Researcher: The target is the flagellar secretion chaperone FliS: MQNNLAYNAYSQNQAGIESPQKLIEMLYEGILRFCARAKVAIRNEDIEQRVYFVKRTTAIFIELINTLDYEKGGEVAHYLSGLYTREIQLLSLANLENNEDRINEVINVTKGLLEAWREVHNNETVAQ

The starting minibinder is: MIDFDDPDDFEEILKLARKNPGAHIPSLEVRAALIEVGIEVYKDDEEKSARLRRMLEDVKRAMQ

Folding the sequences together gives this model.
């Protein structure tokens, strides 16, 4: 449905997302926020909150995989698909083992991805 | 405006991602940085890290 340019811009603006790049950035930020909440839940021995935030984090990685463009991204898209799948496996282990070190691994990778996605050398693009 | 802790906002973001296939197409500079993350992640896997290093060289060559 390519004839809805105004609708697509309107939908993205309603969510506060101005571009596909910002969508991916927000997904990475969501992962980091949910991972931090899952770690707090582990420390508080709150199983329901741990499972809740791990599930939400996993859902974000699944949608990241679904947004990949394998035709235009080629080998990089295949690499990212494998990386995101690995992160989902770590999150599953965090739940099975009640192990925040698995979550720390996910946080470390996601911070690197977020910095890369923001084009690390230029985080003031809007202000400049 | 977007609150990931609000289940309705969270579902709207996921729905938006699902409606934007191909949003995840990084620029060459971003690709290089993303590959470098993978080289560290897979440093103990010689085949994967070697493939990623070749991929990085290809991307860097394309940037020049």
């Amino acid at each position: 449905m390519q004839n809805n340019l105004a609708y697509n811009a309107y939908s993205q603006n309603q969510a506060g997302i101005e571009s596909p790049q910002k969508l991916i950035e927000m997904l990475y930020e969501g992962i980091l926020r949910f991972c931090a909440r899952a770690k707090v839940a582990i420390r508080n021995e709150d199983i329901e909150q741990r499972v809740y935030f791990v599930k939400r984090t996993t859902a974000i990685f699944i949608e990241l995989i679904n947004t990949l463009d394998y035709e235009k991204g080629g080998e990089v898209a295949h690499y990212l698909s494998g990386l995101y799948t690995r992160e989902i496996q770590l999150l599953s282990l965090a739940n099975l083992e009640n192990n925040e070190d698995r979550i720390n691994e996910v946080i470390n990778v996601t911070k690197g991805l977020l910095e890369a996605w923001r084009e690390v050398h230029n985080n003031e693009t809007v202000a400049q | 405006m977007i609150d990931f802790d609000d289940p309705d906002d969270f579902e709207e973001i996921l729905k938006l991602a699902r409606k934007n296939p191909g949003a995840h197409i990084p620029s060459l500079e971003v690709r290089a940085a993303l590959i470098e993350v993978g080289i560290e992640v897979y440093k103990d896997d010689e085949e994967k890290s070697a493939r990623l290093r070749r991929m990085l060289e290809d991307v860097k060559r394309a940037m020049q």

Modeller: All structures and binding outcomes here are computed, not measured.

Researcher: Is the binder variant F4->G + R31->I an improvement or a regression over the start?

Modeller: A large predicted regression. Binder F4 lies against target M26, G30 and F34, and binder R31 against target V76. The variant cannot be placed reliably, so its contacts are unknown. Glycine may empty a hydrophobic patch, but neither mutation is isolated.

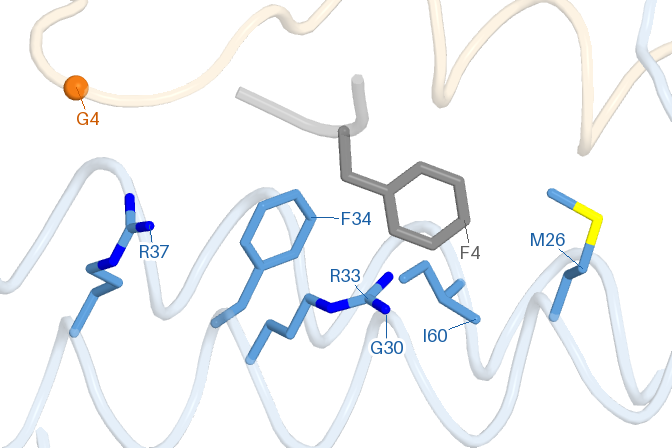
F4->G overlaid on the earlier pose near target M26, G30 and F34, with the old side chain gray, the new residue orange and the target blue. Here and below, any dashes link polar atoms that lie close in one sampled model; a bond that most other predictions lack is treated as absent in the text.

Researcher: Does the binder bind better with H24->Q + V30->I?

Modeller: Yes, far better in the prediction, and this becomes the incumbent, the design that later mutations build on. In the binder's loop, Q24 keeps histidine's hydrogen bond to target Y84, drops the one to Y28, and bonds to T67 and the L64 backbone. In helix 2, binder I30 keeps target W117 and also reaches V120. Either the polar fit or the added bulk could be responsible.

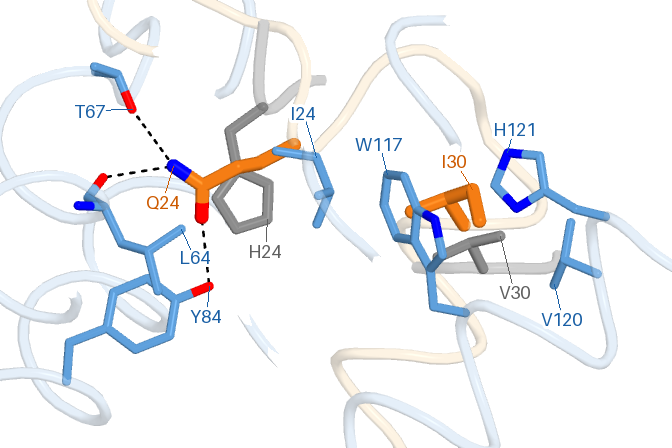
H24->Q + V30->I among target L64, T67, Y84, W117 and V120.

Researcher: Explain what R31->V does to binding.

Modeller: It greatly impairs predicted binding. Valine in helix 2 still touches target V76 but loses arginine's hydrogen bond to the target K72 backbone. The position seems to need reach and a polar tip.

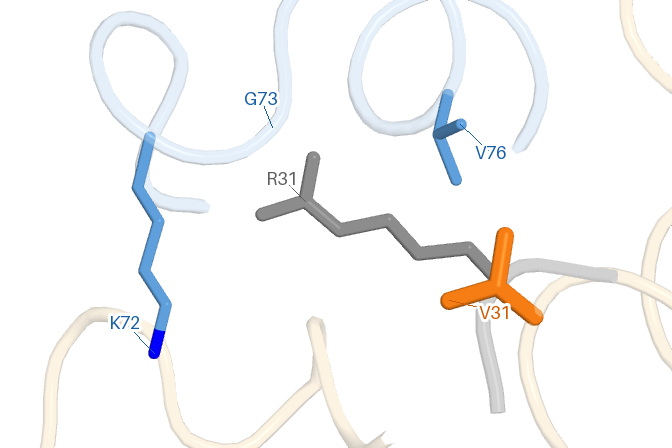
R31->V beside target K72, G73 and V76.

Researcher: Is F4->L likely to hurt the interaction?

Modeller: No, it is predicted to help, and L4 joins the incumbent. The phenylalanine in this binder loop rests on target M26, G30 and F34, whereas leucine only grazes them and R56. The contacts do not explain the gain.

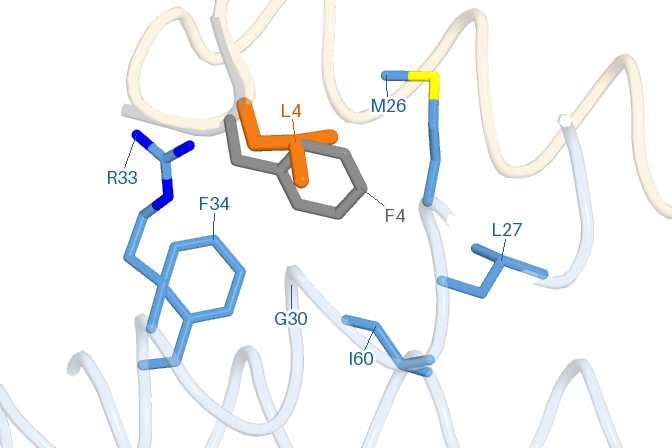
F4->L near target M26, G30 and F34.

Researcher: Is R18->H + Q24->H an improvement or a regression?

Modeller: A large regression in modelled binding. In helix 1, binder H18 still touches target E63 but loses arginine's salt bridge. Binder H24 keeps a hydrogen bond to target Y84 but gives up the one to the L64 backbone. Both losses are plausible causes.

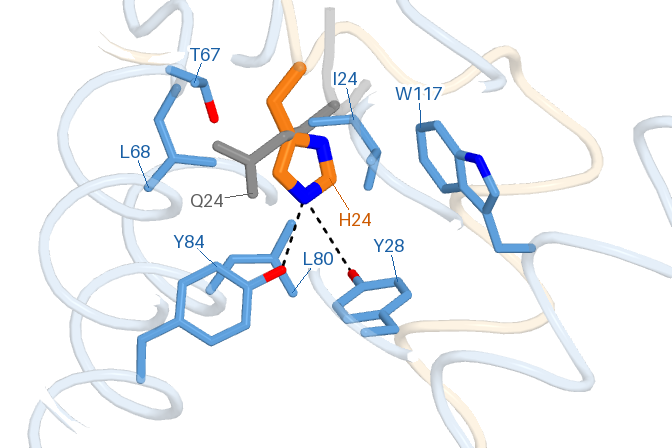
Q24->H among target I24, T67, L68, Y84 and W117.

Researcher: Does the binder do better with F10->E + L52->M?

Modeller: No, predicted binding is far worse. Binder F10, in helix 1, fits against target F34, R56, A59 and I60. Glutamate forms a salt bridge with R56 but leaves A59 and I60. In helix 3, binder M52 meets target Y79 just as leucine does, so the lost ring is the likelier cause.

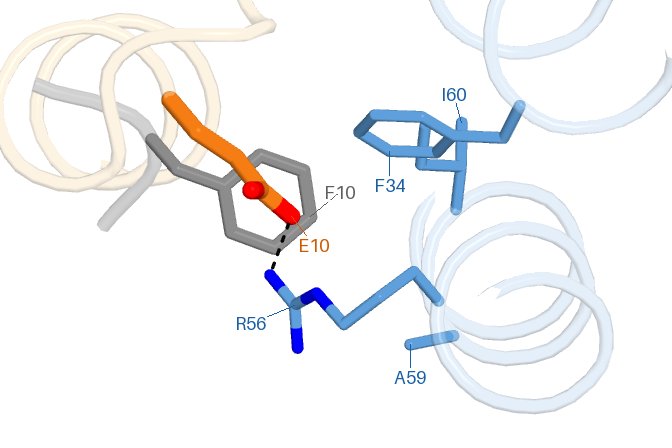
F10->E beside target F34, R56, A59 and I60.

Researcher: What does D3->G + R18->G do to binding?

Modeller: It sharply weakens computed binding. Binder D3, in a loop, has only a glancing contact with target R33 to lose. Binder G18 bonds to target E63 through its backbone, but arginine's packing and salt bridge vanish. Glycine may also loosen helix 1.

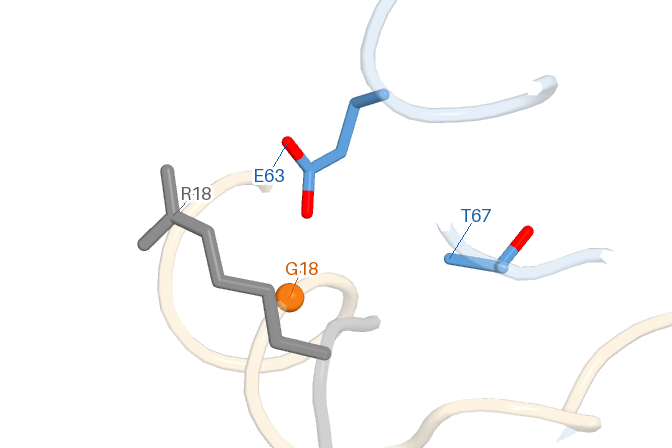
R18->G near target E63 and T67.

Researcher: Is Q24->L likely to hurt?

Modeller: Yes, it is predicted to hurt badly. Leucine touches target I24 and W117, but its side chain cannot make glutamine's hydrogen bonds to target T67, Y84 and the L64 backbone. As a lone mutation, it suggests that these polar contacts matter.

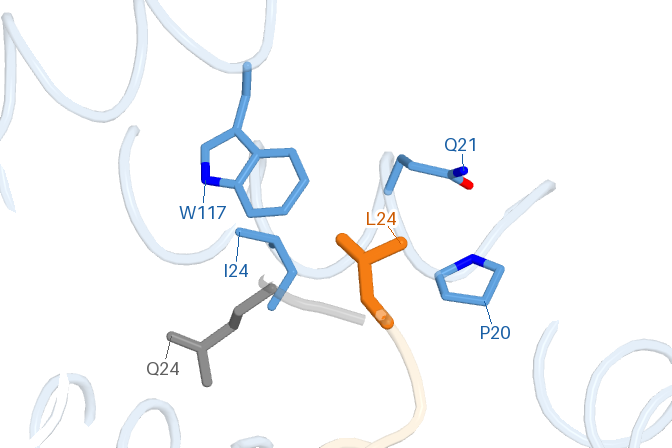
Q24->L near target P20, Q21, I24 and W117, with the old binder overlaid on the new pose.

Researcher: Is D5->T + A33->V an improvement or a regression?

Modeller: A large predicted regression, with no dependable bound structure. In the incumbent, loop residue D5 forms salt bridges with target R33 and R37, which neutral threonine cannot replace. Binder A33, in helix 2, skims target A116 and V120, where valine might crowd. This step cannot separate the two effects.

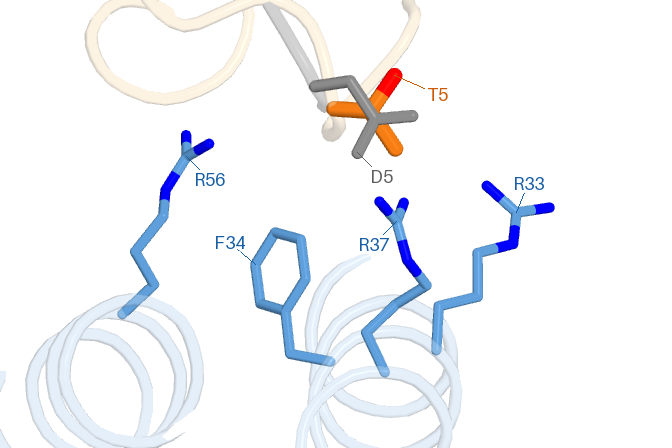
D5->T near target R33, F34, R37 and R56.

Researcher: Does the binder bind better with I35->V + Y42->F?

Modeller: No, worse in the prediction. Both sit in helix 2. Binder V35 settles against target Y79, which isoleucine only brushes, and binder F42 keeps tyrosine's packing against target L83 and R86. The missing hydroxyl might matter, but the contacts show no clear cause.

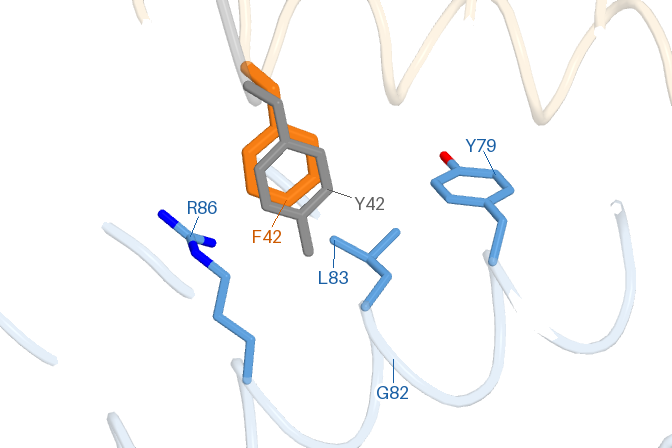
Y42->F beside target Y79, G82, L83 and R86.

Researcher: Explain what Y42->T does to binding.

Modeller: It severely impairs modelled binding, and the binder's placement becomes uncertain. A short, branched threonine probably cannot cover target L83 and R86 as the tyrosine ring does, and it is also less suited to a helix.

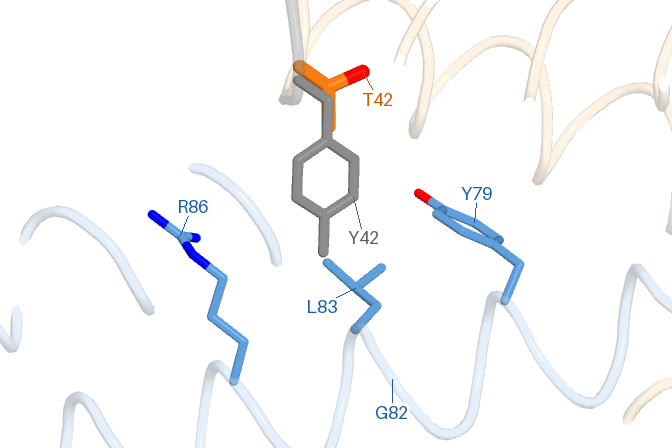
Y42->T beside target Y79, G82, L83 and R86.

Researcher: Is R18->Y + Q24->V likely to hurt the interaction?

Modeller: Yes, the predicted loss is large, and no trustworthy complex emerges. Tyrosine lacks the charge to pair with target E63, and valine lacks the amide that bonds to target L64, T67 and Y84. That fits the earlier steps at both binder positions.

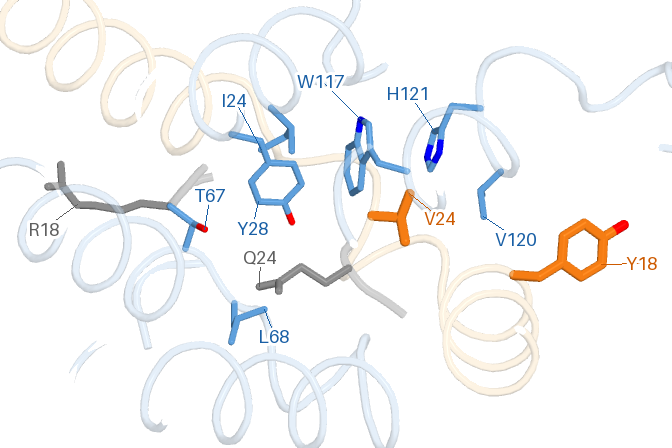
R18->Y + Q24->V, with target residues including I24, Y28, T67 and L68.

Researcher: Is I2->L + A17->L an improvement or a regression?

Modeller: A predicted improvement, and both enter the incumbent. In helix 1, binder A17 hardly reaches target L23, L27, E63 and T67, while leucine presses against them all and L64. Binder loop residue 2 trades target M26 for Q14. Filling the largely hydrophobic space at binder position 17 is the likelier reason, though it is not tested alone.

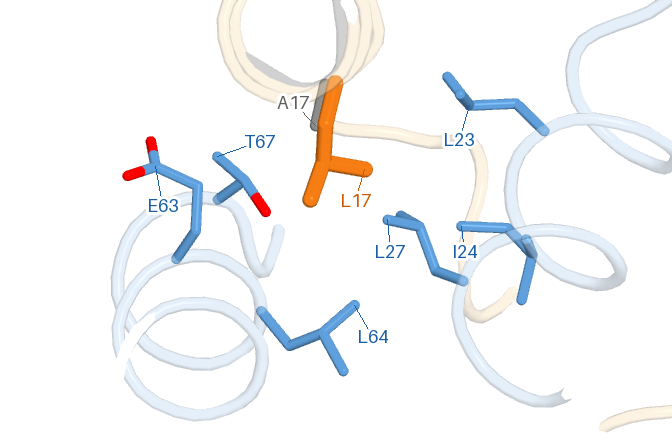
A17->L among target L23, L27, E63, L64 and T67.

Researcher: Does the binder bind better with L14->R?

Modeller: No, predicted binding is about the same, so the incumbent keeps L14. Arginine in helix 1 retains the packing against target E63 and adds a salt bridge to it. Meanwhile binder F10 loses contact with target F34 and R56, so the gains and losses may cancel.

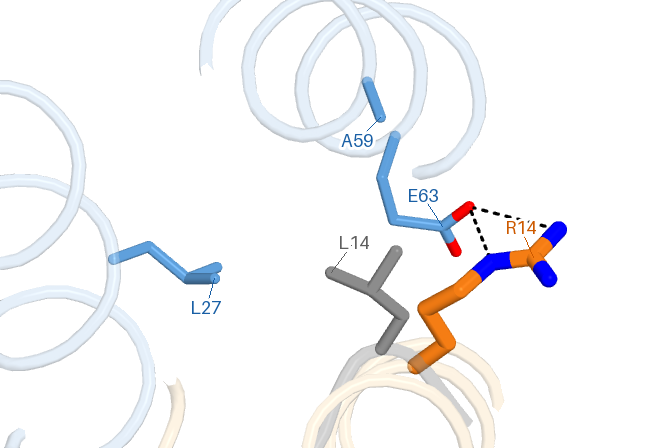
L14->R near target L27, A59 and E63.

Researcher: What does M1->R + F10->Y do to binding?

Modeller: It leaves computed binding essentially unchanged, and neither mutation is kept. At the binder's tip, R1 loses methionine's contact with target G16. Binder Y10 stays against target F34, R56 and I60, leaves A59, and hydrogen-bonds to the R56 backbone. The site appears to accept either aromatic ring.

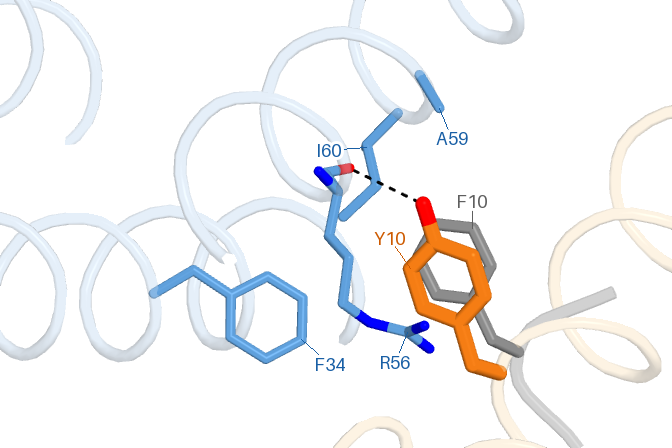
F10->Y beside target F34, R56, A59 and I60.

Researcher: Is D5->Y + L17->R likely to hurt?

Modeller: Yes, it is expected to hurt greatly, and the variant has no reliable binding mode. Tyrosine removes the charge that pairs with target R33 and R37, while arginine brings a charge toward hydrophobic target L23, L27 and L64. Either could be enough.

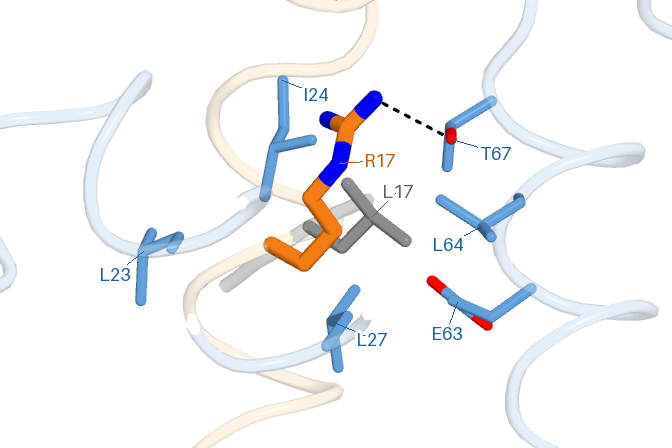
L17->R among target L23, L27, E63, L64 and T67.

Researcher: Is M1->L + F10->G an improvement or a regression?

Modeller: A large predicted regression. Neither new residue keeps a stable contact, so the binder lets go of target G16 at position 1 and of target F34, R56, A59 and I60 at position 10. It also shifts on the target. Given the other variants at binder position 10, the ring probably serves as an anchor.

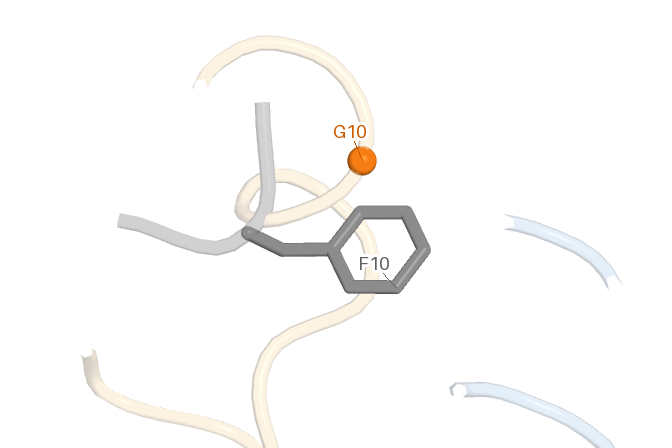
F10->G with the old binder overlaid on the new pose and no target residue near enough to draw.

Researcher: Does the binder bind better with Q24->M?

Modeller: No, modelled binding is worse, though the drop is smaller than with leucine. Methionine lies against target I24, L64, T67, L68 and Y84 but makes none of glutamine's hydrogen bonds. A flexible side chain seems to fit the space without satisfying its polar groups.

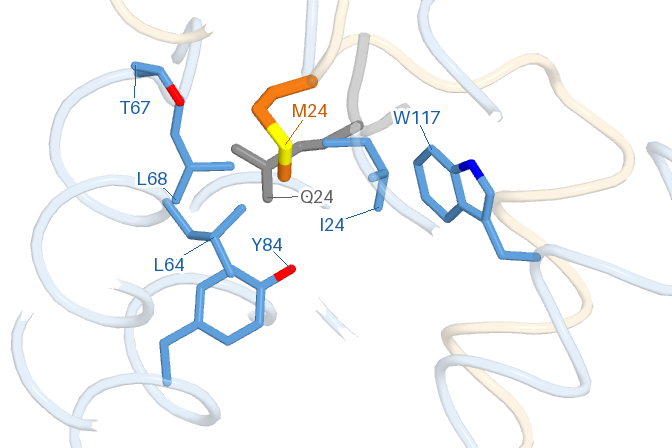
Q24->M among target I24, L64, T67, L68 and Y84.

Researcher: Which design ranks highest overall?

Modeller: The one carrying I2->L + F4->L + A17->L + H24->Q + V30->I, which is predicted to bind far better than the start. Its sequence is: MLDLDDPDDFEEILKLLRKNPGAQIPSLEIRAALIEVGIEVYKDDEEKSARLRRMLEDVKRAMQ

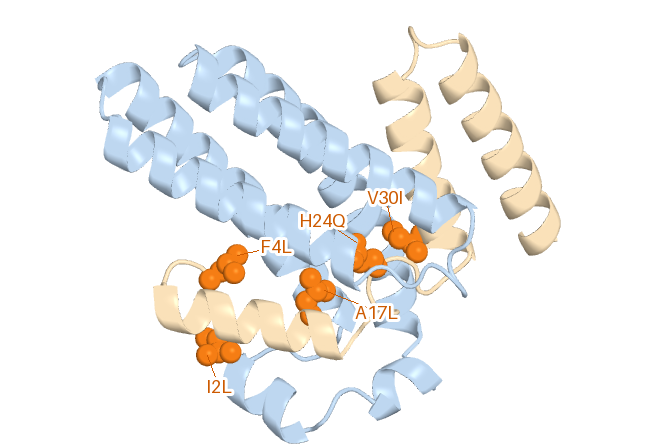
The final complex, with the target pale blue, the binder pale orange and the side chains that differ from the start as orange spheres.

Researcher: What does this target want from a binder?

Modeller: The predictions favor hydrophobic packing supported by well-placed polar groups. Single mutations give the clearest evidence. They favor binder Q24 for hydrogen bonds to target L64, T67 and Y84, binder R31 for its reach to the target K72 backbone, and binder Y42 across target L83 and R86. They also prefer leucine to phenylalanine at binder position 4.

Paired mutations point, less firmly, to an aromatic ring at binder position 10 against target F34 and I60, binder L17 against target L23, L27 and L64, and binder I30 against target W117 and V120. They also favor complementary charges, with binder D5 facing target R33 and R37, and binder R18 facing target E63.

The predictions disfavor variants that cut these side chains down to glycine, remove those salt bridges, put a charge at binder position 10 or 17, or make binder position 24 nonpolar. An extra salt bridge, as at binder position 14, need not improve predicted binding.